User: An arginine on a helix of RteC, a protein from an unclassified Dysgonomonas, lies in the middle of the site this nanobody faces.

The target sequence is: MKQNTITIDKAQFEKINRLVGELNRIFKTISGDKPDTPLYWSGSKSDLVELAYGILETKRFNDGDIDIQEAVRHLSEIFSIPIQDCYDVFRAIRRRTDSRTLYLDEMKARLNQRMDDMDNGIFKKRWK

The starting nanobody is: EVQLVESGGGLVQPGGSLRLSCTTSTSLFSIAIIGWYRQAPGKQRELVASIAASGGIEYADSMKGRFTISRDNARNTVFLEMNNLTTEDTAVYYCNAYQQLPGGKWGSYWGQGTQVTVSS

In silico complex, binder last:
């Protein structure tokens, strides 16, 4: 079978890639599309699982018509963090000796602190 | 009752290091966000670093990399390791504990402060 081949040198290839990149930016600008900000999880697996169980108990996922394994699978994908066994993670959460809801407690405290800071005229760059 | 005890301030030469300690009551230590703030003469008090009972840490952007906050659960103590100090780090450093207060409102308990002076 005869093979059809187009040969370009390295400099030509790099120029073509750069121009394709420029065209992509122009098309996105013309269409009004904005690139998505990447979202990844910077906390521990236990933080995310604790959050997922908390939301599940308030029925804010699908009006409660979803199980924890499916909810965690979706969150794992959104946050780019693999969680193999959320039941094992939750078992460890239940065995905590201080607060079982350490991460939720932090969320509550940090959010209240932000609101108090804002009320007092203190603002951080990341709050925009 | 709530109690915060600071120590470790003092005079240090530029490029030097200091370790600040904040010891709290057992009940406060297990609940509050414990943090270090500083106030230089003529400036507003600003966050340096804080650590939640979960271990979650926040640093002010300008402090990241030079200062390290940590907690010792056995001693109910939060530490601030300050390295490569400059004269711009001269300030009174305050320990703060932020938590829900009796009656349901949120608020802070403040230490009396410890002076850090960076001078050649």
């Amino acid at each position: 079978m005869k093979q059809n081949t187009i040969t370009i040198d390295k400099a030509q290839f790099e120029k073509i890639n750069r121009l394709v990149g420029e065209l992509n930016r122009i098309f996105k600008t013309i269409s009004g599309d904005k690139p998505d900000t990447p979202l990844y999880w910077s906390g521990s697996k236990s933080d995310l699982v604790e959050l997922a169980y908390g939301i599940l108990e308030t029925k804010r996922f699908n009006d409660g018509d979803i199980d924890i394994q499916e909810a965690v699978r979706h969150l794992s994908e959104i946050f780019s963090i693999p969680i193999q066994d959320c039941y094992d993670v939750f078992r460890a959460i239940r065995r905590r000796t201080d607060s079982r809801t350490l991460y939720l407690d932090e969320m509550k405290a940090r959010l209240n602190q932000r609101m108090d800071d804002m009320d007092n005229g203190i603002f951080k760059k990341r709050w925009k | 009752e709530v109690q915060l005890v600071e120590s470790g301030g003092g005079l240090v030469q530029p490029g030097g290091s200091l370790r600040l300690s904040c010891t709290t009551s057992t009940s406060l230590f297990s609940i509050a966000i414990i943090g270090w703030y500083r106030q230089a003469p003529g400036k507003q008090r600003e966050l340096v670093a804080s650590i939640a009972a979960s271990g979650g840490i926040e640093y002010a952007d300008s402090m990241k990399g030079r200062f390290t906050i940590s907690r010792d659960n056995a001693r109910n103590t939060v530490f601030l390791e300050m390295n490569n100090l400059t004269t711009e780090d001269t300030a009174v450093y305050y320990c703060n504990a932020y938590q829900q207060l009796p009656g349901g409102k949120w608020g802070s308990y403040w230490g009396q402060g410890t002076q850090v002076t960076v001078s050649s």

How do the two meet?

Expert: That arginine, the target's R110, is modelled against the nanobody's I33, S50, G56 and E58, while the nanobody's Y98 and W106 cover the target's K108, A109, N112, Q113 and D116. Numbering is sequential along each chain, not by an antibody scheme. All structures and binding effects here are computed estimates that still await experimental confirmation. Each mutant is compared with the parent, the best design so far.

User: What does A52D do in CDR2?

Expert: It is expected to reduce affinity sharply. The parent's A52 rests against the target's E106, and the mutant has no reliable pose. A larger, negative side chain probably fits poorly beside that glutamate.

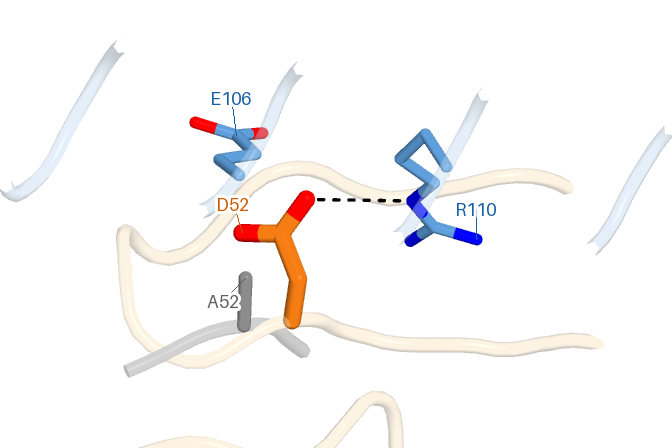
A52D near the target's E106 and R110, with the old side chain gray, the new one orange and target residues blue. Here and below, any dashes link polar atoms that lie close in one sampled model; the discussion ignores those that don't recur across predictions.

User: And G56L with I57N, further along CDR2?

Expert: The pair scores far below the parent. G56 hydrogen-bonds to the target's R110 through its backbone, and I57 only grazes that arginine. The mutant cannot be placed with confidence. Glycine may allow a backbone shape that leucine resists, but neither mutation is tested alone.

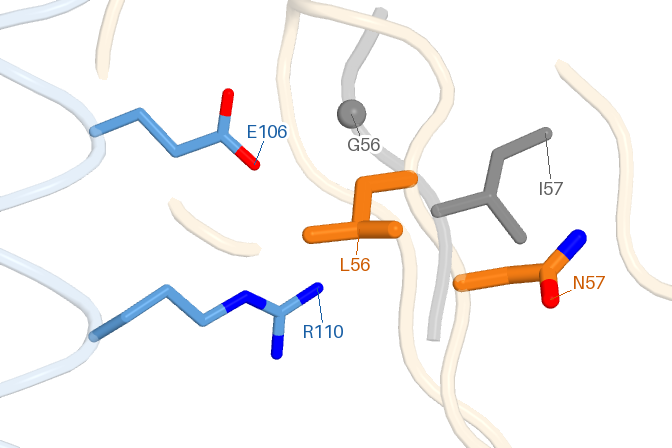
G56L and I57N with the target's E106 and R110.

User: What about Q100E in CDR3?

Expert: This is expected to enhance affinity. Glutamine hardly reaches the target's K108, whereas glutamate forms a salt bridge with it, so the benefit likely comes from adding a complementary charge at almost the same size. Q100E is carried forward.

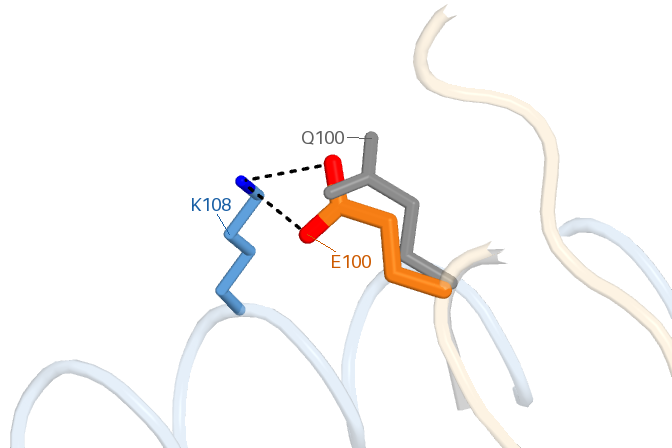
Q100E with the target's K108.

User: How does F29S fare in CDR1?

Expert: It outperforms the parent in silico and is kept. Neither residue makes lasting contact with the target. Elsewhere, the framework's Y37 gains a hydrogen bond to the target's D117 and contact with I122, and the nanobody's Q44 bonds to the backbone of the target's G121. The effect appears indirect, and the contacts do not reveal how it arises.

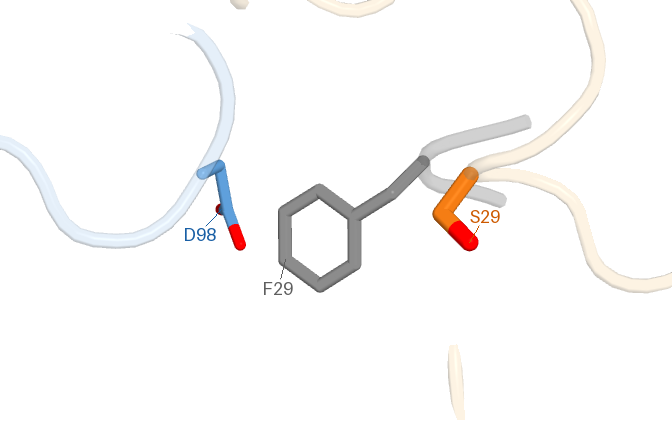
F29S with the target's D98.

User: What happens with Y98H in CDR3?

Expert: It is predicted to destabilize the complex strongly. Tyrosine lies along the target's N112, Q113 and D116, hydrogen-bonding to D116 and to the backbone of N112 and Q113. Histidine keeps the D116 bond and still touches N112 and Q113, but loses the backbone bonds. The nanobody's N96 also lets go of Q113. The smaller ring seems unable to support the whole network.

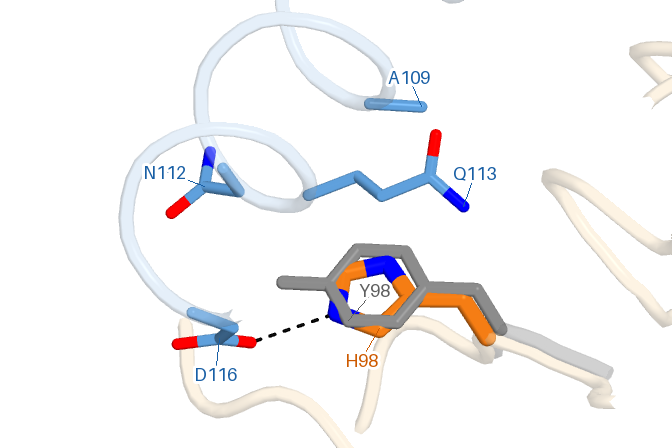
Y98H with the target's A109, N112, Q113 and D116.

User: And S54V in CDR2 together with N96G in CDR3?

Expert: The combination is predicted to be highly deleterious. Valine touches the target's L102 and E106 but lacks serine's hydrogen bond to E106, and glycine gives up asparagine's bond to the target's Q113. The nanobody's Y98 gains a bond to D117 while losing its hold on N112 and the Q113 backbone. Either mutation, or both, could be responsible.

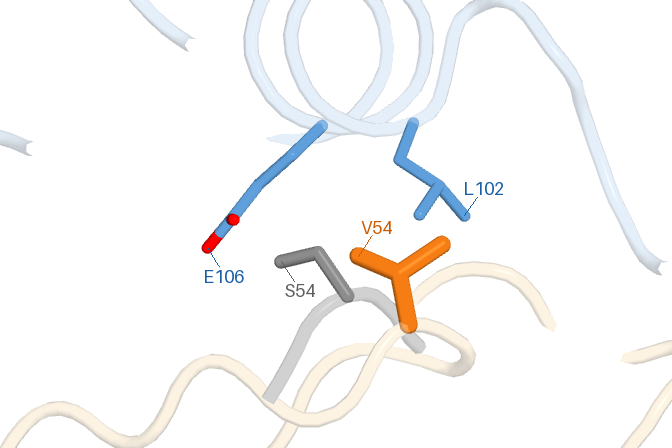
S54V with the target's L102 and E106.

User: What does E58I do in CDR2?

Expert: It is predicted to be neutral, and the parent stays. Glutamate forms salt bridges with the target's R110 and K124, while isoleucine simply leans against R110. Those bridges apparently add little net benefit, perhaps because exposed charges interact nearly as well with water.

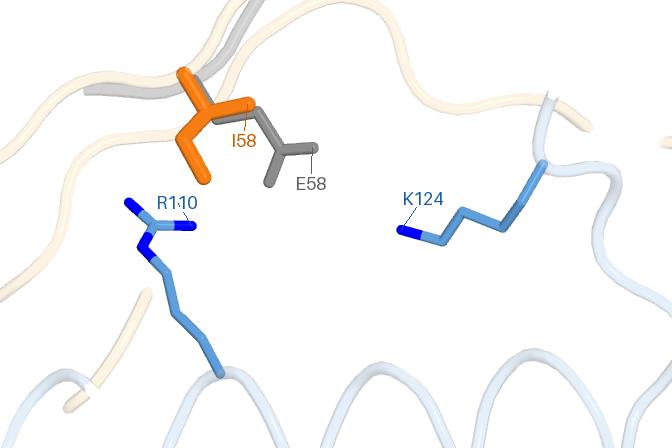
E58I with the target's R110 and K124.

User: What about A32Y in CDR1 with Y98R?

Expert: Together they are expected to reduce affinity greatly. The parent's A32 just brushes the target's A109, and Y98 spans the target's N112, Q113 and D116. No dependable pose emerges for the mutant. Losing the tyrosine ring is a plausible cause, though added bulk at position 32 could contribute.

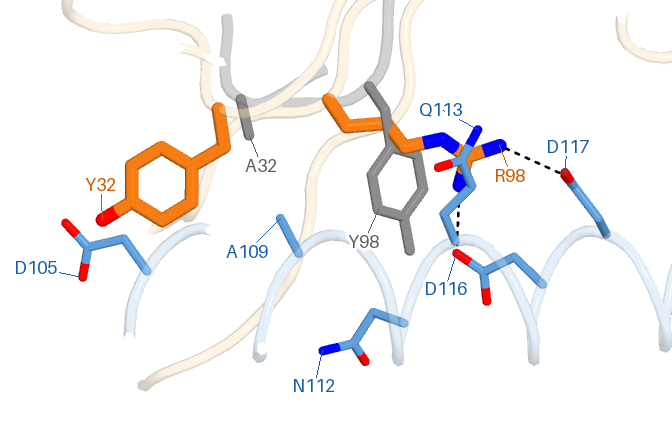
Y98R and A32Y with the target's D105, A109, N112, Q113, D116 and D117.

User: How does E100F compare?

Expert: It falls far below the parent in silico. Phenylalanine lies against the target's D105 and K108 but cannot form the salt bridge. The nanobody's Y98 also loses its bond to the Q113 backbone, and W106 its bond to N112. With both glutamine and phenylalanine trailing glutamate, charge seems more useful here than surface area.

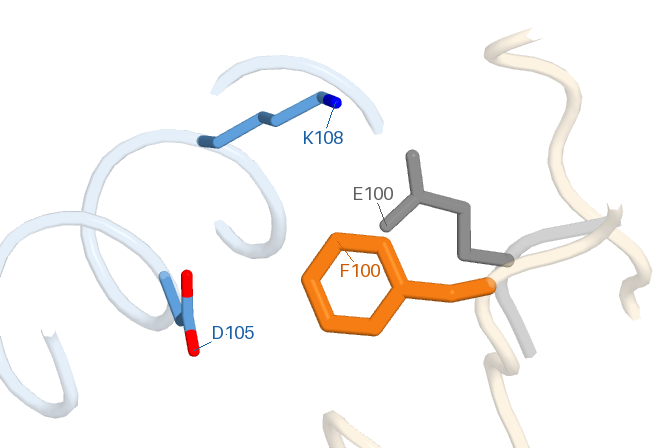
E100F with the target's D105 and K108.

User: And S54R?

Expert: It is predicted to destabilize the complex. Arginine reaches the target's L102 and D98, forming a salt bridge with the aspartate, but abandons serine's contact and hydrogen bond with E106. The valine mutant lacks that bond too, which suggests that a short hydroxyl side chain suits this spot.

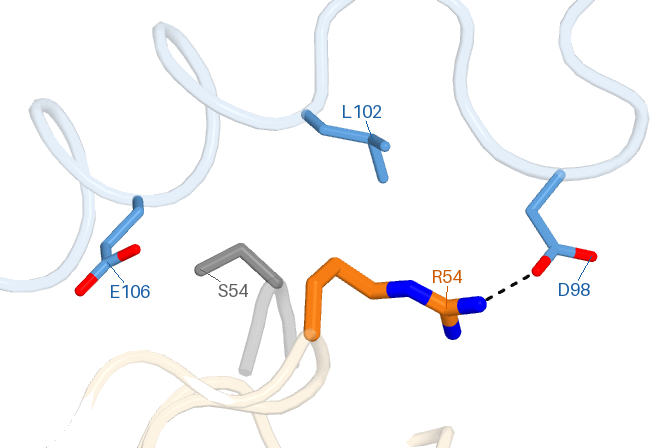
S54R with the target's D98, L102 and E106.

User: What does Y98I do?

Expert: A large drop in affinity is predicted. Isoleucine has neither the flat ring nor the hydroxyl that tyrosine brings to the target's N112, Q113 and D116, and the mutant finds no convincing pose. Hydrophobicity alone appears insufficient.

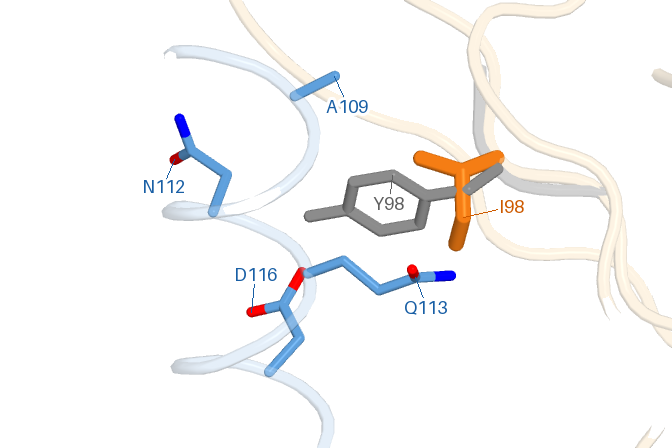
Y98I laid onto the earlier design's pose, with the target's A109, N112, Q113 and D116.

User: What if Y98I comes with I33M in CDR1?

Expert: That mutant also scores far below the parent. I33 normally nestles against the target's A109, R110 and Q113, beside the patch Y98 covers, but here the placement is uncertain. Since Y98I does the same alone, this says little about methionine.

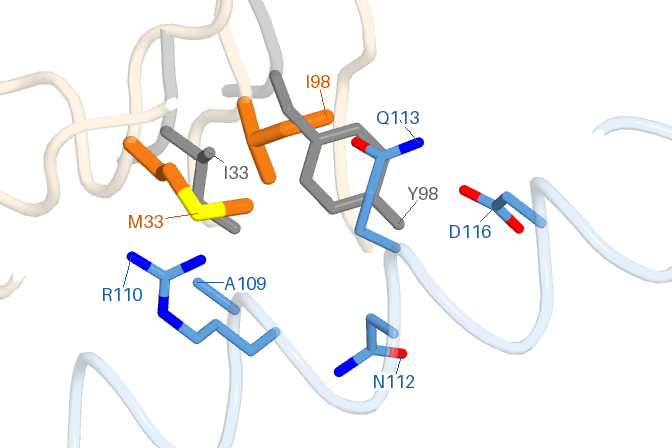
Y98I and I33M with the target's A109, R110, N112, Q113 and D116.

User: How about E58K with S108N in CDR3?

Expert: The pair is predicted to be beneficial, and both mutations join the parent. Lysine gives up the salt bridges to the target's R110 and K124 and rests against R110 despite their like charges. Asparagine lightly touches the target's N120, where serine makes no stable contact, and the nanobody's Y37 now lies against D117. These contacts do not clearly explain the gain, and neither mutation can take the credit alone. As with isoleucine, the glutamate at 58 looks dispensable.

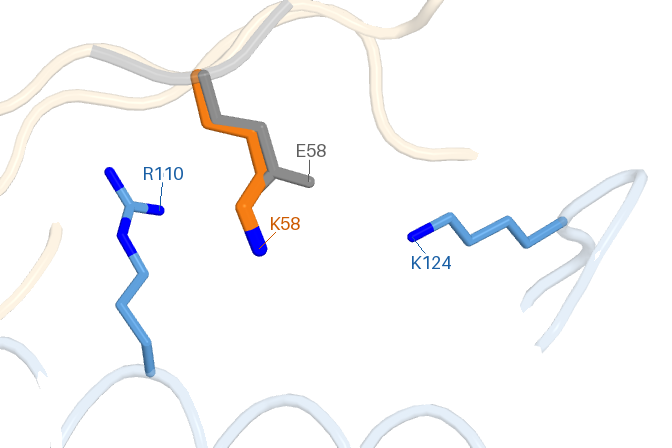
E58K with the target's R110 and K124.

User: What does Y98H do in this parent?

Expert: Again it is predicted to be strongly deleterious. Histidine keeps contact with the target's Q113 and a bond to D116, but loses N112 and tyrosine's backbone bonds. The framework's Q44, R45 and E46 also lose contacts with the target's loop at G121 and F123, so the tyrosine may help seat the whole nanobody.

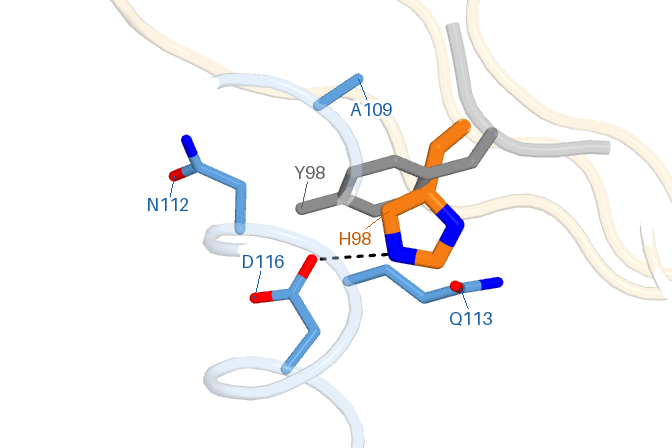
Y98H with the target's A109, N112, Q113 and D116.

User: And S50D in CDR2?

Expert: It underperforms in silico. Serine's hydrogen bond to the target's R110 becomes a salt bridge, but the nanobody's Y37 loses its bond to Q113. Stripping water from a carboxylate and disturbing a neighbor may cost more than the charge pair returns.

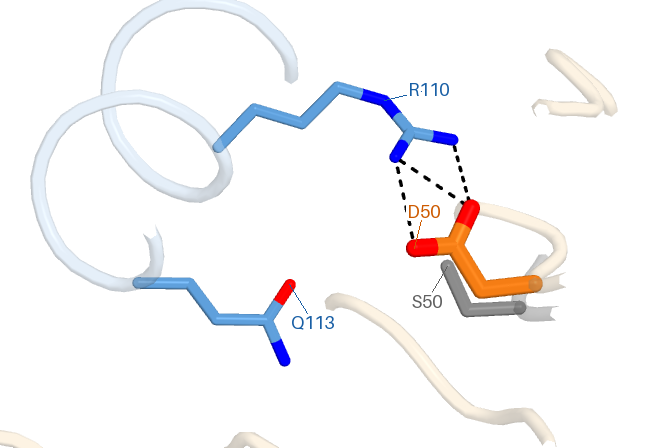
S50D with the target's R110 and Q113.

User: What about I33V?

Expert: It is expected to reduce affinity substantially. Isoleucine fits against the target's A109, R110 and Q113, whereas valine, one carbon smaller, keeps no persistent contact and the pose shifts. The extra reach probably helps hold the nanobody on the helix.

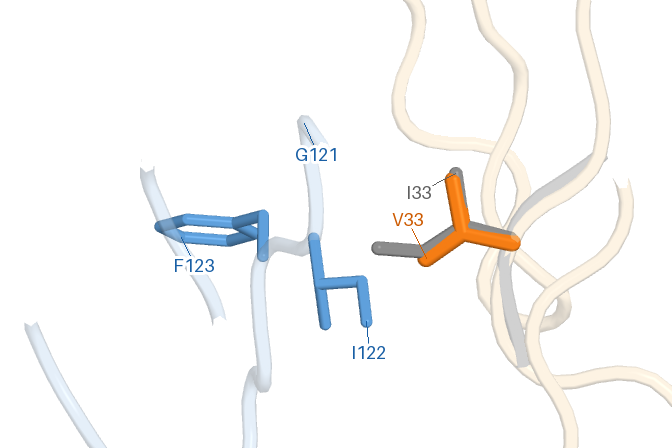
I33V with the old binder laid onto the new pose, showing the target's G121, I122 and F123.

User: How does A52Q fare?

Expert: It is predicted to destabilize the complex severely. Alanine's snug contact with the target's E106 gives way to no trustworthy pose. Because neutral glutamine fares poorly just as aspartate does, limited room is a likelier shared explanation than charge.

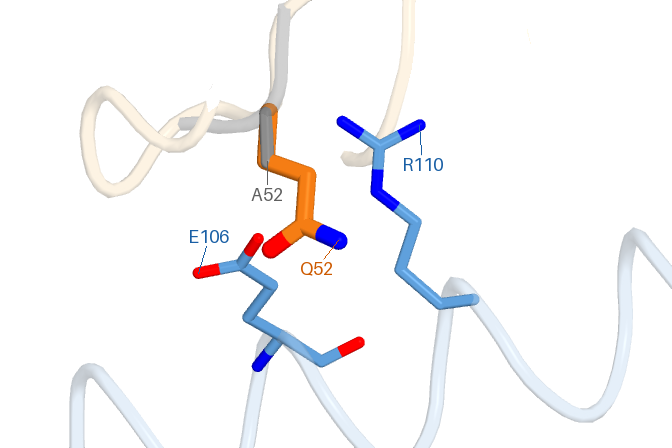
A52Q laid onto the earlier design's pose, with the target's E106 and R110.

User: Which design is best overall?

Expert: The one carrying F29S, E58K, Q100E and S108N, which scores far above the start and has a confidently predicted interface.

Its sequence is: EVQLVESGGGLVQPGGSLRLSCTTSTSLSSIAIIGWYRQAPGKQRELVASIAASGGIKYADSMKGRFTISRDNARNTVFLEMNNLTTEDTAVYYCNAYQELPGGKWGNYWGQGTQVTVSS

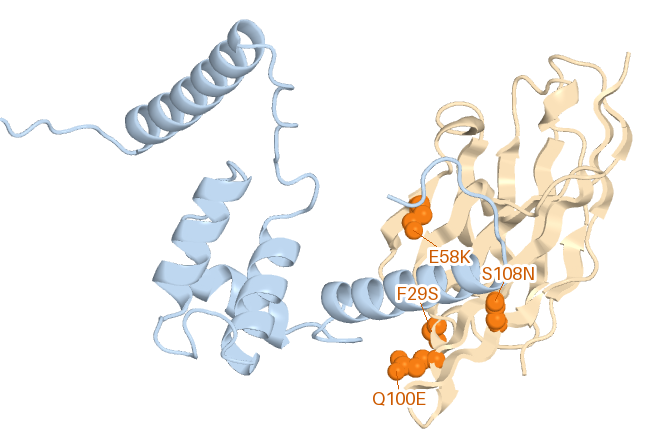
The final complex, with the target pale blue, the nanobody pale orange and side chains that differ from the start as orange spheres.

User: So what does this target want from a binder?

Expert: The predictions favor close fit along the helix, supported by hydrogen bonds. On the nanobody, that means tyrosine at 98 against the target's N112, Q113 and D116, isoleucine at 33 against A109, R110 and Q113, and glutamate at 100 opposite K108. In CDR2 they favor small side chains: serine at 50 for R110, and alanine at 52 and serine at 54 for E106. The case for the nanobody's G56 and N96 rests only on paired mutations. Its W106 and framework residues Y37, Q44, R45 and E46 complete the modelled interface, the framework reaching the target's G121 to F123 loop, though none is mutated.

Position 58 tolerates quite different side chains, and serine is favored over phenylalanine at 29. The predictions argue against replacing the nanobody's Y98, shortening I33, enlarging A52, or putting phenylalanine at 100. They also argue against adding a salt bridge at the expense of existing hydrogen bonds, as S50D and S54R do.